Engineer: The target is the chaperone NapD from Sneathiella, possibly one domain of it.
Target sequence: MEEEIFVSSLVAQVNAEKLSEIRTAIEAMPYAEVPLFEESGKLVILLDAPSLRDLVAITDQIQDLPDVYSVFPVYQHDEKSAHSDNSEEKLETNIQIPVVEGRI
Starting antibody, heavy-chain and light-chain variable domains: VH: EVQLVESGPALVKPTQTLTLTCSFSGFSLSTSGMGVSWIRQPPGKALEWLALIGYSDGSDYITYSSSLKTRLTISKDTSKSQVVLTMTNMDPVDTATYYCARTFFLPFLVYLKVFLWGRGTLVTVSS VL: QPVLTQPPSASGTPGQRVTISCSGSSSISGSNGFSWYQQVPGTAPKLLIYGKGFRASGVPDRFSGSKSATSASLAISGLQSEDEADYYCAAVNSSSGITRVFGGGTKLTVL

Modelled complex:
């Protein structure tokens, strides 16, 4: 049996005054985590799901949360589309992403 | 179908350099987020992660176990679907089964999942 | 060096529920999820649980996982004799870049 991979990372802008509440709501969802965030209300969200349908559903659920202003993908991997692993659109973010040791 | 197979010598003398090859099929190291990890297991002991090589979002990545970094070199040949691990100055304590494994990773999110293992190859270090 | 601590052994009788704990030092990144591996003696490890407790392909629903920021738990309900194996937790080490840490393993005996 072969393990399929459906992973996405999203950047979201939310109401900064509700940041903690929104982070908690996203962390309570299946398949979703918030590994990075800023006091300004910018979040980086990791989705790791059993199917593309689940990725889409959770993305929509996040977008529909109150006080979430924008959500857009910055990375997506769909095992069934292994030859193409693209983001359609990326916007510059102000979130400081840690320098990853080992880049060559 | 995804497969990984380790190959290399079954016996190495102390101080020699070990070279192991991971030959894989069913995925490509040209796919963003795909990598290969090496893990070893001394007989009767715990798993120990050694190294990762992979590709993510236009860049190649290599990471090593901090304790073994000076002895390890990992490389890939994407067109041959092979990854090679070299470990210098072998010692009897390095006797272990060595595994390569398909690994998914997102370096910017510090995310890593090892999810399909080869069968392993036993390397004995003895004079 | 970051450490994942597991009990060295666990046991149960068929039909029971058994849990195996995994506790990490502060440098372990629980936000990236914990993974659990099953290793039957003489075989390669198999991925069992990953992410927020998601079962890998072909893993029965009697296996479940849970986690917190620095710890994880594997539960096996309806214990069966074929569950006798070594179980390893694993996590990402956040203090030294993107590296993997394994726990010391738990030998599960089915009585």
């Amino acid at each position: 049996m072969e393990e399929e991979i459906f992973v996405s990372s999203l950047v979201a802008q939310v109401n900064a005054e509700k940041l903690s509440e929104i982070r908690t709501a996203i962390e309570a969802m299946p398949y979703a985590e918030v590994p990075l965030f800023e006091e300004s209300g910018k979040l980086v969200i990791l989705l790791d799901a059993p199917s593309l349908r689940d990725l889409v559903a959770i993305t929509d659920q996040i977008q529909d949360l109150p006080d979430v202003y924008s959500v857009f993908p910055v990375y997506q991997h769909d095992e069934k589309s292994a030859h193409s692993d693209n983001s359609e659109e990326k916007l510059e973010t102000n979130i400081q992403i840690p320098v990853v040791e080992g880049r060559i | 179908e995804v497969q990984l197979v380790e190959s290399g010598p079954a016996l190495v003398k102390p101080t020699q350099t070990l070279t192991l090859t991971c030959s894989f099929s069913g995925f490509s190291l040209s796919t963003s987020g795909m990598g290969v990890s090496w893990i070893r297991q001394p007989p009767g002991k715990a798993l120990e992660w050694l190294a990762l090589i992979g590709y993510s979002d236009g860049s190649d990545y290599i990471t090593y176990s901090s304790s073994l970094k000076t002895r390890l070199t990992i490389s890939k040949d994407t067109s041959k679907s092979q990854v090679v691990l070299t470990m210098t100055n072998m010692d009897p304590v390095d006797t272990a089964t060595y595994y390569c494994a398909r690994t998914f990773f997102l370096p910017f999110l510090v995310y890593l999942k090892v999810f399909l293992w080869g069968r392993g190859t036993l390397v004995t270090v003895s004079s | 060096q970051p450490v994942l601590t597991q009990p060295p052994s666990a046991s149960g009788t068929p039909g029971q529920r058994v849990t195996i704990s995994c506790s990490g030092s502060s440098s372990i990144s629980g936000s990236n999820g914990f993974s659990w591996y099953q290793q039957v003696p003489g075989t390669a490890p198999k991925l069992l649980i990953y992410g927020k407790g998601f079962r890998a392909s072909g893993v029965p629903d009697r296996f479940s996982g849970s986690k917190s920021a620095t710890s994880a738990s594997l539960a096996i309900s309806g214990l069966q004799s074929e569950d006798e194996a070594d179980y390893y937790c694993a996590a990402v080490n956040s203090s030294s870049g993107i590296t993997r840490v394994f726990g010391g393993g738990t030998k599960l005996t089915v009585l």
Everything said here about structure or outcome is a model's prediction; none of it has been measured.

Engineer: The starting design is the first template, meaning the best design so far. Counting straight along each chain, the first step is light-chain Ile98Met, in CDR-L3. Ile98 has no steady contact with the target. Does a longer, more flexible side chain change anything?

Analyst: Yes, Met98 makes a poorer predicted binder, and the template stays as it is. The model does not settle on a reliable arrangement for the variant, so its new contacts can't be read. The old contacts don't explain the loss either. Ile98 may help to shape the loop rather than touch the target, but that is only an inference.

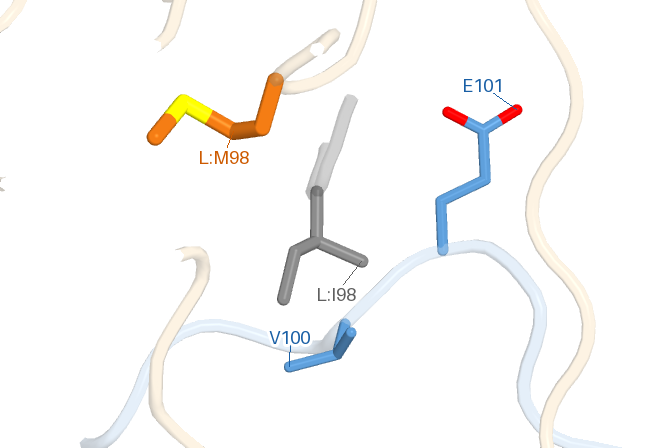
Light-chain Ile98Met laid onto the earlier design's pose, with the old side chain in gray, the new one in orange and the target's Val100 and Glu101 in blue. Only one of the repeated predictions is pictured each time, with dashes for its possible hydrogen bonds; the discussion ignores those that don't recur across predictions.

Engineer: Now two swaps together in CDR-H3: heavy-chain Phe108Leu + Tyr111Arg. In the template, Phe108 packs against the target's Ile97. Tyr111 lies against Leu46 and hydrogen-bonds to Asp48. What happens when both aromatic rings go?

Analyst: Predicted affinity falls, so neither swap is kept. Again the variant's pose is too uncertain to give trustworthy contacts. Arg111 could in principle attract the negative Asp48, but it gives up a ring that also covers greasy Leu46. That may be part of the cost, though the pair can't tell us which swap does the harm.

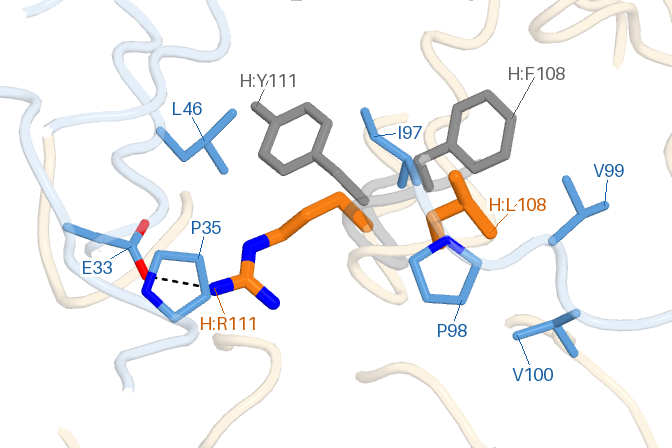
Heavy-chain Phe108Leu + Tyr111Arg, with the target's Glu33, Pro35, Leu46, Ile97, Pro98, Val99 and Val100.

Engineer: The next step is heavy-chain Arg102Asn, also in CDR-H3. Arg102 forms a salt bridge with the target's Glu79. Asparagine is polar but uncharged. Is polarity enough?

Analyst: It doesn't seem to be: the variant is a poorer predicted binder, and Arg102 remains. No dependable pose emerges for Asn102. The likeliest reason is the lost positive charge, since a neutral side chain cannot form a salt bridge with Glu79.

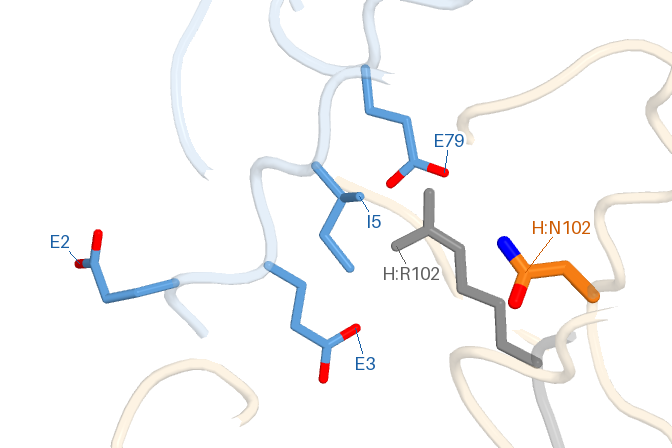
Heavy-chain Arg102Asn, with the target's Glu2, Glu3, Ile5 and Glu79.

Engineer: Here is a pair split across the chains: heavy-chain Ser32Asn + light-chain Ser31Tyr. Ser32, in CDR-H1, uses its backbone to hydrogen-bond to the target's Tyr75. Ser31, in CDR-L1, makes only a slight contact with Glu33. Do the larger side chains help?

Analyst: Predicted affinity hardly moves, and the template is unchanged. Asn32 keeps the backbone hydrogen bond and also rests against Tyr75, while Tyr31 of the light chain finds no steady partner on the target. The main bond at position 32 comes from the backbone, which may be why it survives the change of side chain. With two swaps at once, small opposing effects could also be hidden.

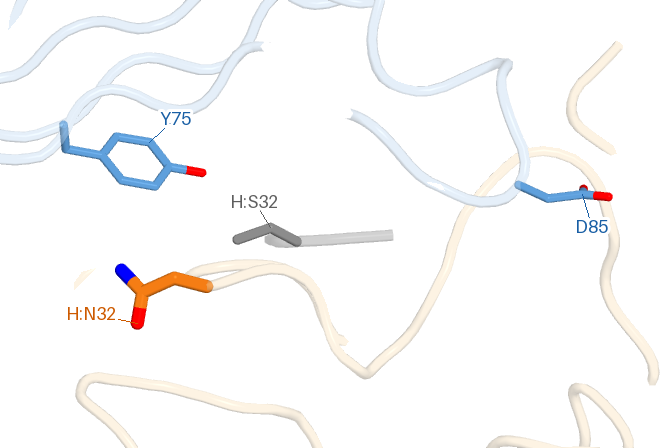
Heavy-chain Ser32Asn, with the target's Tyr75 and Asp85.

Engineer: Next comes heavy-chain Tyr61Arg, in CDR-H2. Tyr61 has no steady contact with the target. Does a positive charge find something to hold?

Analyst: Nothing steady. Arg61 is about as good a predicted binder as Tyr61, so the swap isn't carried forward. The modelled pose shifts somewhat, yet position 61 stays out of contact. A side chain that touches nothing before or after the swap would be expected to matter little.

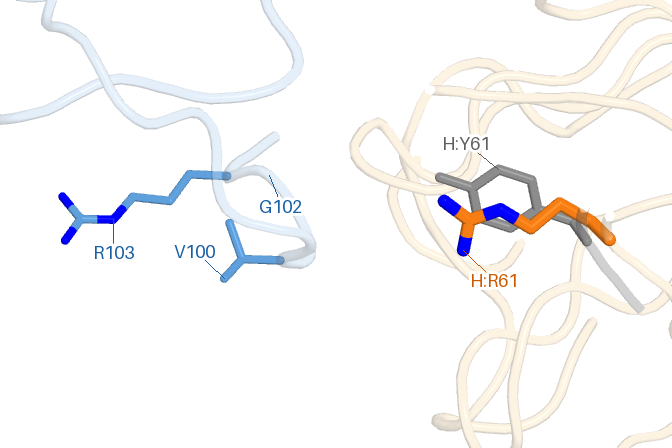
Heavy-chain Tyr61Arg, with the target's Val100, Gly102 and Arg103.

Engineer: Back to CDR-L3 with light-chain Ile98Gly. Ile98 still lacks a steady target contact, and this time the side chain is removed altogether. Is that tolerated?

Analyst: No, Gly98 is a poorer predicted binder, and Ile98 stays. The model gives no firm placement here either. Both the longer methionine and the bare glycine lose ground, which fits an indirect role for isoleucine in supporting the loop. The contacts themselves cannot confirm it.

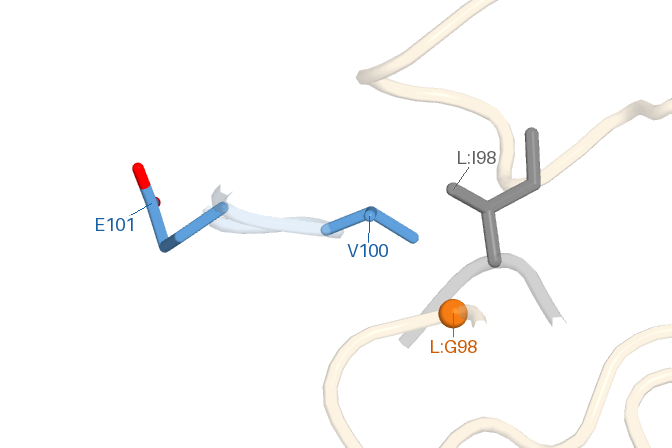
Light-chain Ile98Gly, with the target's Val100 and Glu101.

Engineer: The next swap is light-chain Phe54Ile, in CDR-L2. Phe54 packs against Tyr31, in a loop of the target. Isoleucine is still greasy, but smaller and without a ring. How does it fare?

Analyst: It is a better predicted binder and becomes the new template. Ile54 keeps Tyr31 and also packs against Ala49 and Pro50. Elsewhere, heavy-chain Tyr111 now packs on Asp48 as well as bonding to it, and light-chain Lys67 gains a salt bridge with Glu33. A compact greasy side chain probably suits this small, mostly nonpolar patch better than a bulky ring does.

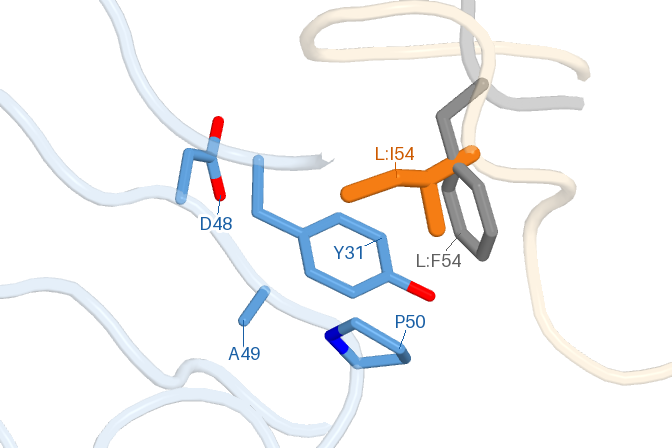
Light-chain Phe54Ile, with the target's Tyr31, Asp48, Ala49 and Pro50.

Engineer: With Ile54 in place, the next step is heavy-chain Asp57Gly, in CDR-H2. Asp57 has no steady target contact. Does dropping its negative charge matter?

Analyst: Barely, if at all: predicted affinity stays about level, and Asp57 remains in the template. Gly57 doesn't touch the target steadily either. One contact disappears elsewhere, where heavy-chain Leu109 no longer packs on the target's Val44, but that loss comes with no clear change in the outcome. Position 57 seems to sit outside the working interface.

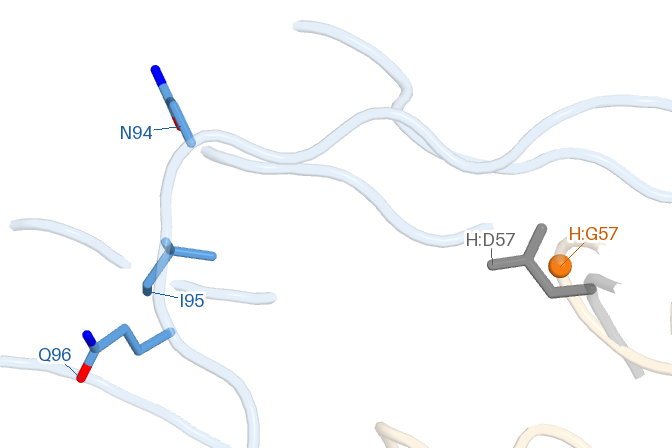
Heavy-chain Asp57Gly, with the target's Asn94, Ile95 and Gln96.

Engineer: Position 108 in CDR-H3 returns, alone this time, as heavy-chain Phe108Pro. In the current template Phe108 has only slight contacts with Leu36 and Val99. Does it need its ring?

Analyst: Not detectably in this template. The proline variant is on a par as a predicted binder, and the swap is not adopted. Pro108 makes just a slight contact with Ile97. One weak greasy contact replaces others, which probably accounts for the small effect.

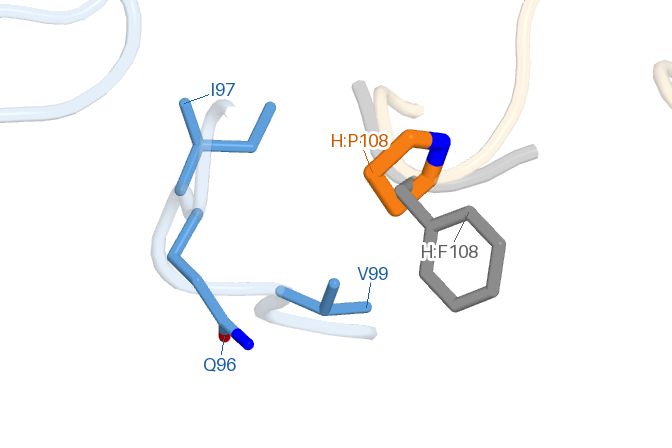
Heavy-chain Phe108Pro, with the target's Gln96, Ile97 and Val99.

Engineer: Next is light-chain Ser94Gly, in CDR-L3. Ser94 has no steady contact with the target. Does removing its small polar side chain register?

Analyst: The prediction shows no real difference, and Ser94 stays. Gly94 is equally out of touch with the target, so there was little at the interface to lose. This is the same loop as Ile98, yet the two positions behave differently: lack of contact alone doesn't tell you whether a residue can be changed.

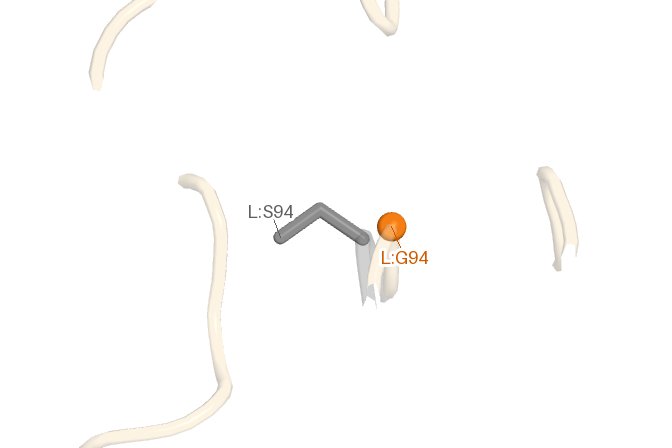
Light-chain Ser94Gly, with the old binder laid onto the new pose and no target residue close enough to be drawn.

Engineer: Now light-chain Ile54Lys, in CDR-L2. In the template, Ile54 packs against Tyr31, Ala49 and Pro50. Can a long, positively charged side chain do the job?

Analyst: Lysine makes a poorer predicted binder here, so Ile54 is retained. The model can't place the variant with confidence, and no replacement contacts can be claimed. Putting a charge where the template has greasy packing is the probable problem.

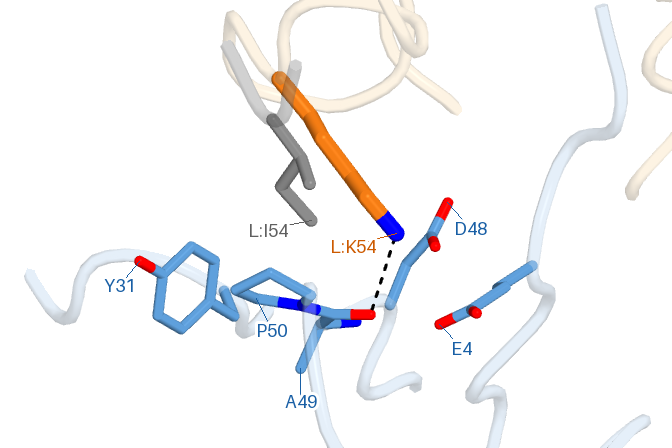
Light-chain Ile54Lys, with the target's Glu4, Tyr31, Asp48, Ala49 and Pro50.

Engineer: The next step is heavy-chain Lys113Arg, in CDR-H3. Lys113 forms a salt bridge with Asp48, on a strand of the target. Both side chains are positive, so does the choice between them matter?

Analyst: A great deal, by this prediction: Arg113 is a far better predicted binder and joins the template. The salt bridge with Asp48 is kept, while Leu109 loses its packing on Val44. Arginine's broader charged group may hold Asp48 more firmly, but the listed contacts don't explain so large a gain.

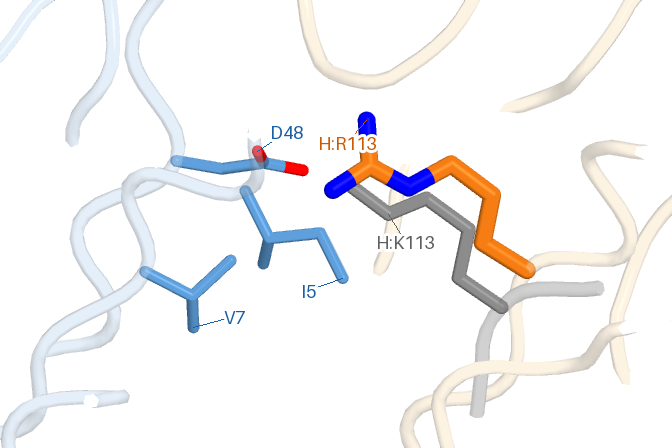
Heavy-chain Lys113Arg, with the target's Ile5, Val7 and Asp48.

Engineer: Position 54 of the light chain comes up again, now as Ile54Arg. Ile54 still packs on Tyr31, Ala49 and Pro50, and Asp48 is nearby. Would arginine gain from that negative charge?

Analyst: It does find the charge, and yet it is a far poorer predicted binder. The template keeps Ile54. Arg54 forms a salt bridge with Asp48 and still packs on Tyr31 and Pro50, but the contact with Ala49 is gone, and light-chain Tyr50 no longer packs on Asp48. Heavy-chain Arg113 already serves Asp48 in the template, so a second positive partner probably adds too little to repay the lost greasy packing.

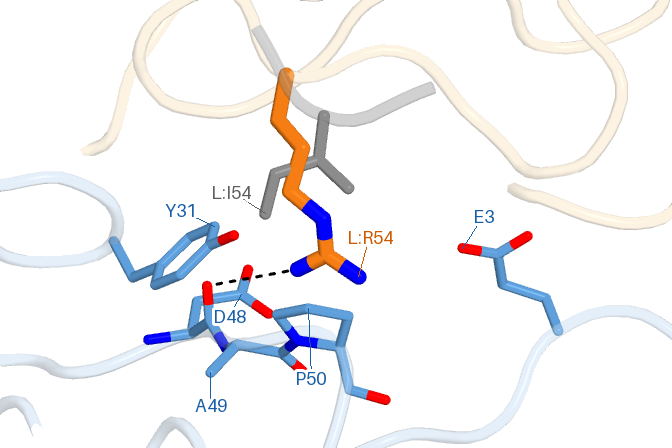
Light-chain Ile54Arg, with the target's Glu3, Tyr31, Asp48, Ala49 and Pro50.

Engineer: Another pair in CDR-H3: heavy-chain Leu106Val + Phe115Val. Leu106 packs on Tyr75, and Phe115 packs on Ile5. Both become smaller but stay greasy. What does the prediction say?

Analyst: Predicted affinity rises, and both swaps enter the template. Val106 still packs on Tyr75, whereas Val115 has only a slight contact with Glu3 and Ile5. The pose shifts, bringing Phe108 against Tyr75 and Leu109 against Ser9. Trimming the loop may let it settle differently, but no variant separates the two swaps, so neither can take the credit alone.

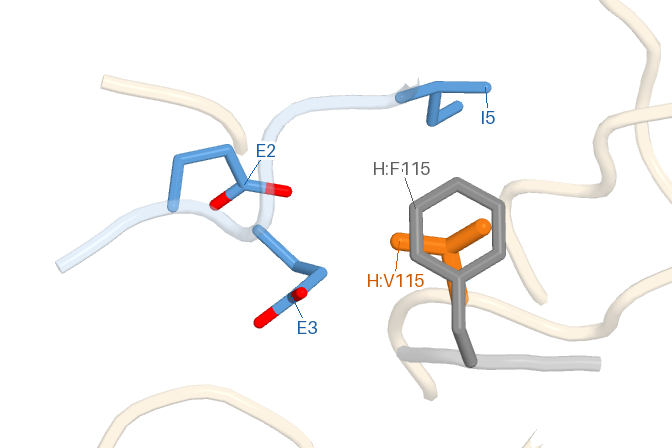
Heavy-chain Phe115Val, with the target's Glu2, Glu3 and Ile5.

Engineer: So which design finishes best overall?

Analyst: The one from that last step. It carries light-chain Phe54Ile and heavy-chain Lys113Arg + Leu106Val + Phe115Val, and it is a far better predicted binder than the starting design.
Final antibody, heavy-chain and light-chain variable domains: VH: EVQLVESGPALVKPTQTLTLTCSFSGFSLSTSGMGVSWIRQPPGKALEWLALIGYSDGSDYITYSSSLKTRLTISKDTSKSQVVLTMTNMDPVDTATYYCARTFFVPFLVYLRVVLWGRGTLVTVSS VL: QPVLTQPPSASGTPGQRVTISCSGSSSISGSNGFSWYQQVPGTAPKLLIYGKGIRASGVPDRFSGSKSATSASLAISGLQSEDEADYYCAAVNSSSGITRVFGGGTKLTVL

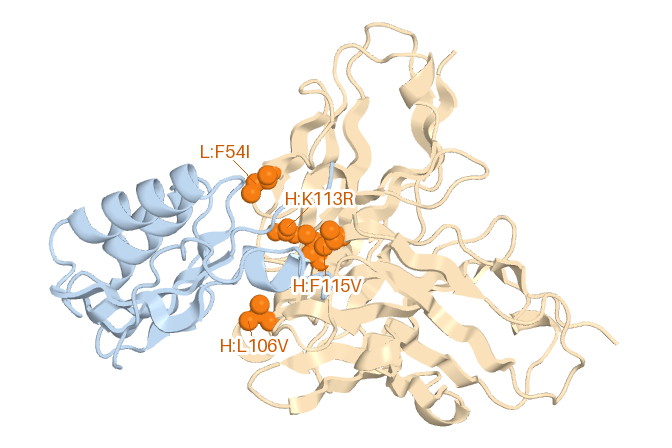
The whole final complex, with the target in pale blue, the binder in pale orange and the side chains that differ from the start as orange spheres.

Engineer: What, then, does this target want from a binder?

Analyst: The predictions favor a positive side chain facing Asp48, with arginine at heavy-chain 113 well ahead of lysine. Tyr111 of the heavy chain and Tyr50 of the light chain also contact Asp48. Tyr111 was swapped only alongside Phe108, so its own importance is likely but not isolated.

At light-chain 54, beside Tyr31, Ala49 and Pro50, they favor a compact greasy side chain. Isoleucine beats phenylalanine, while lysine and arginine both lose, even though arginine reaches Asp48. A new salt bridge is no guarantee of a better binder.

Around Ile5 and Tyr75, the heavy chain's CDR-H3 does well with modest greasy side chains. Valines at 106 and 115 help as a pair, with their shares unknown. Phe108 could become proline at no clear cost before that pair arrived, but it packs on Tyr75 in the final pose, so that tolerance may no longer hold.

Two cautions remain. Replacing Arg102 with a neutral residue hurt early on, yet its salt bridge with Glu79 is absent from the final interface, so its present role is uncertain. And light-chain Ile98 is best left alone, although it touches nothing steadily. Light-chain Lys52, which hydrogen-bonds to the backbone of Glu27, Met29 and Ala32, looks like a useful anchor, but no step tested it.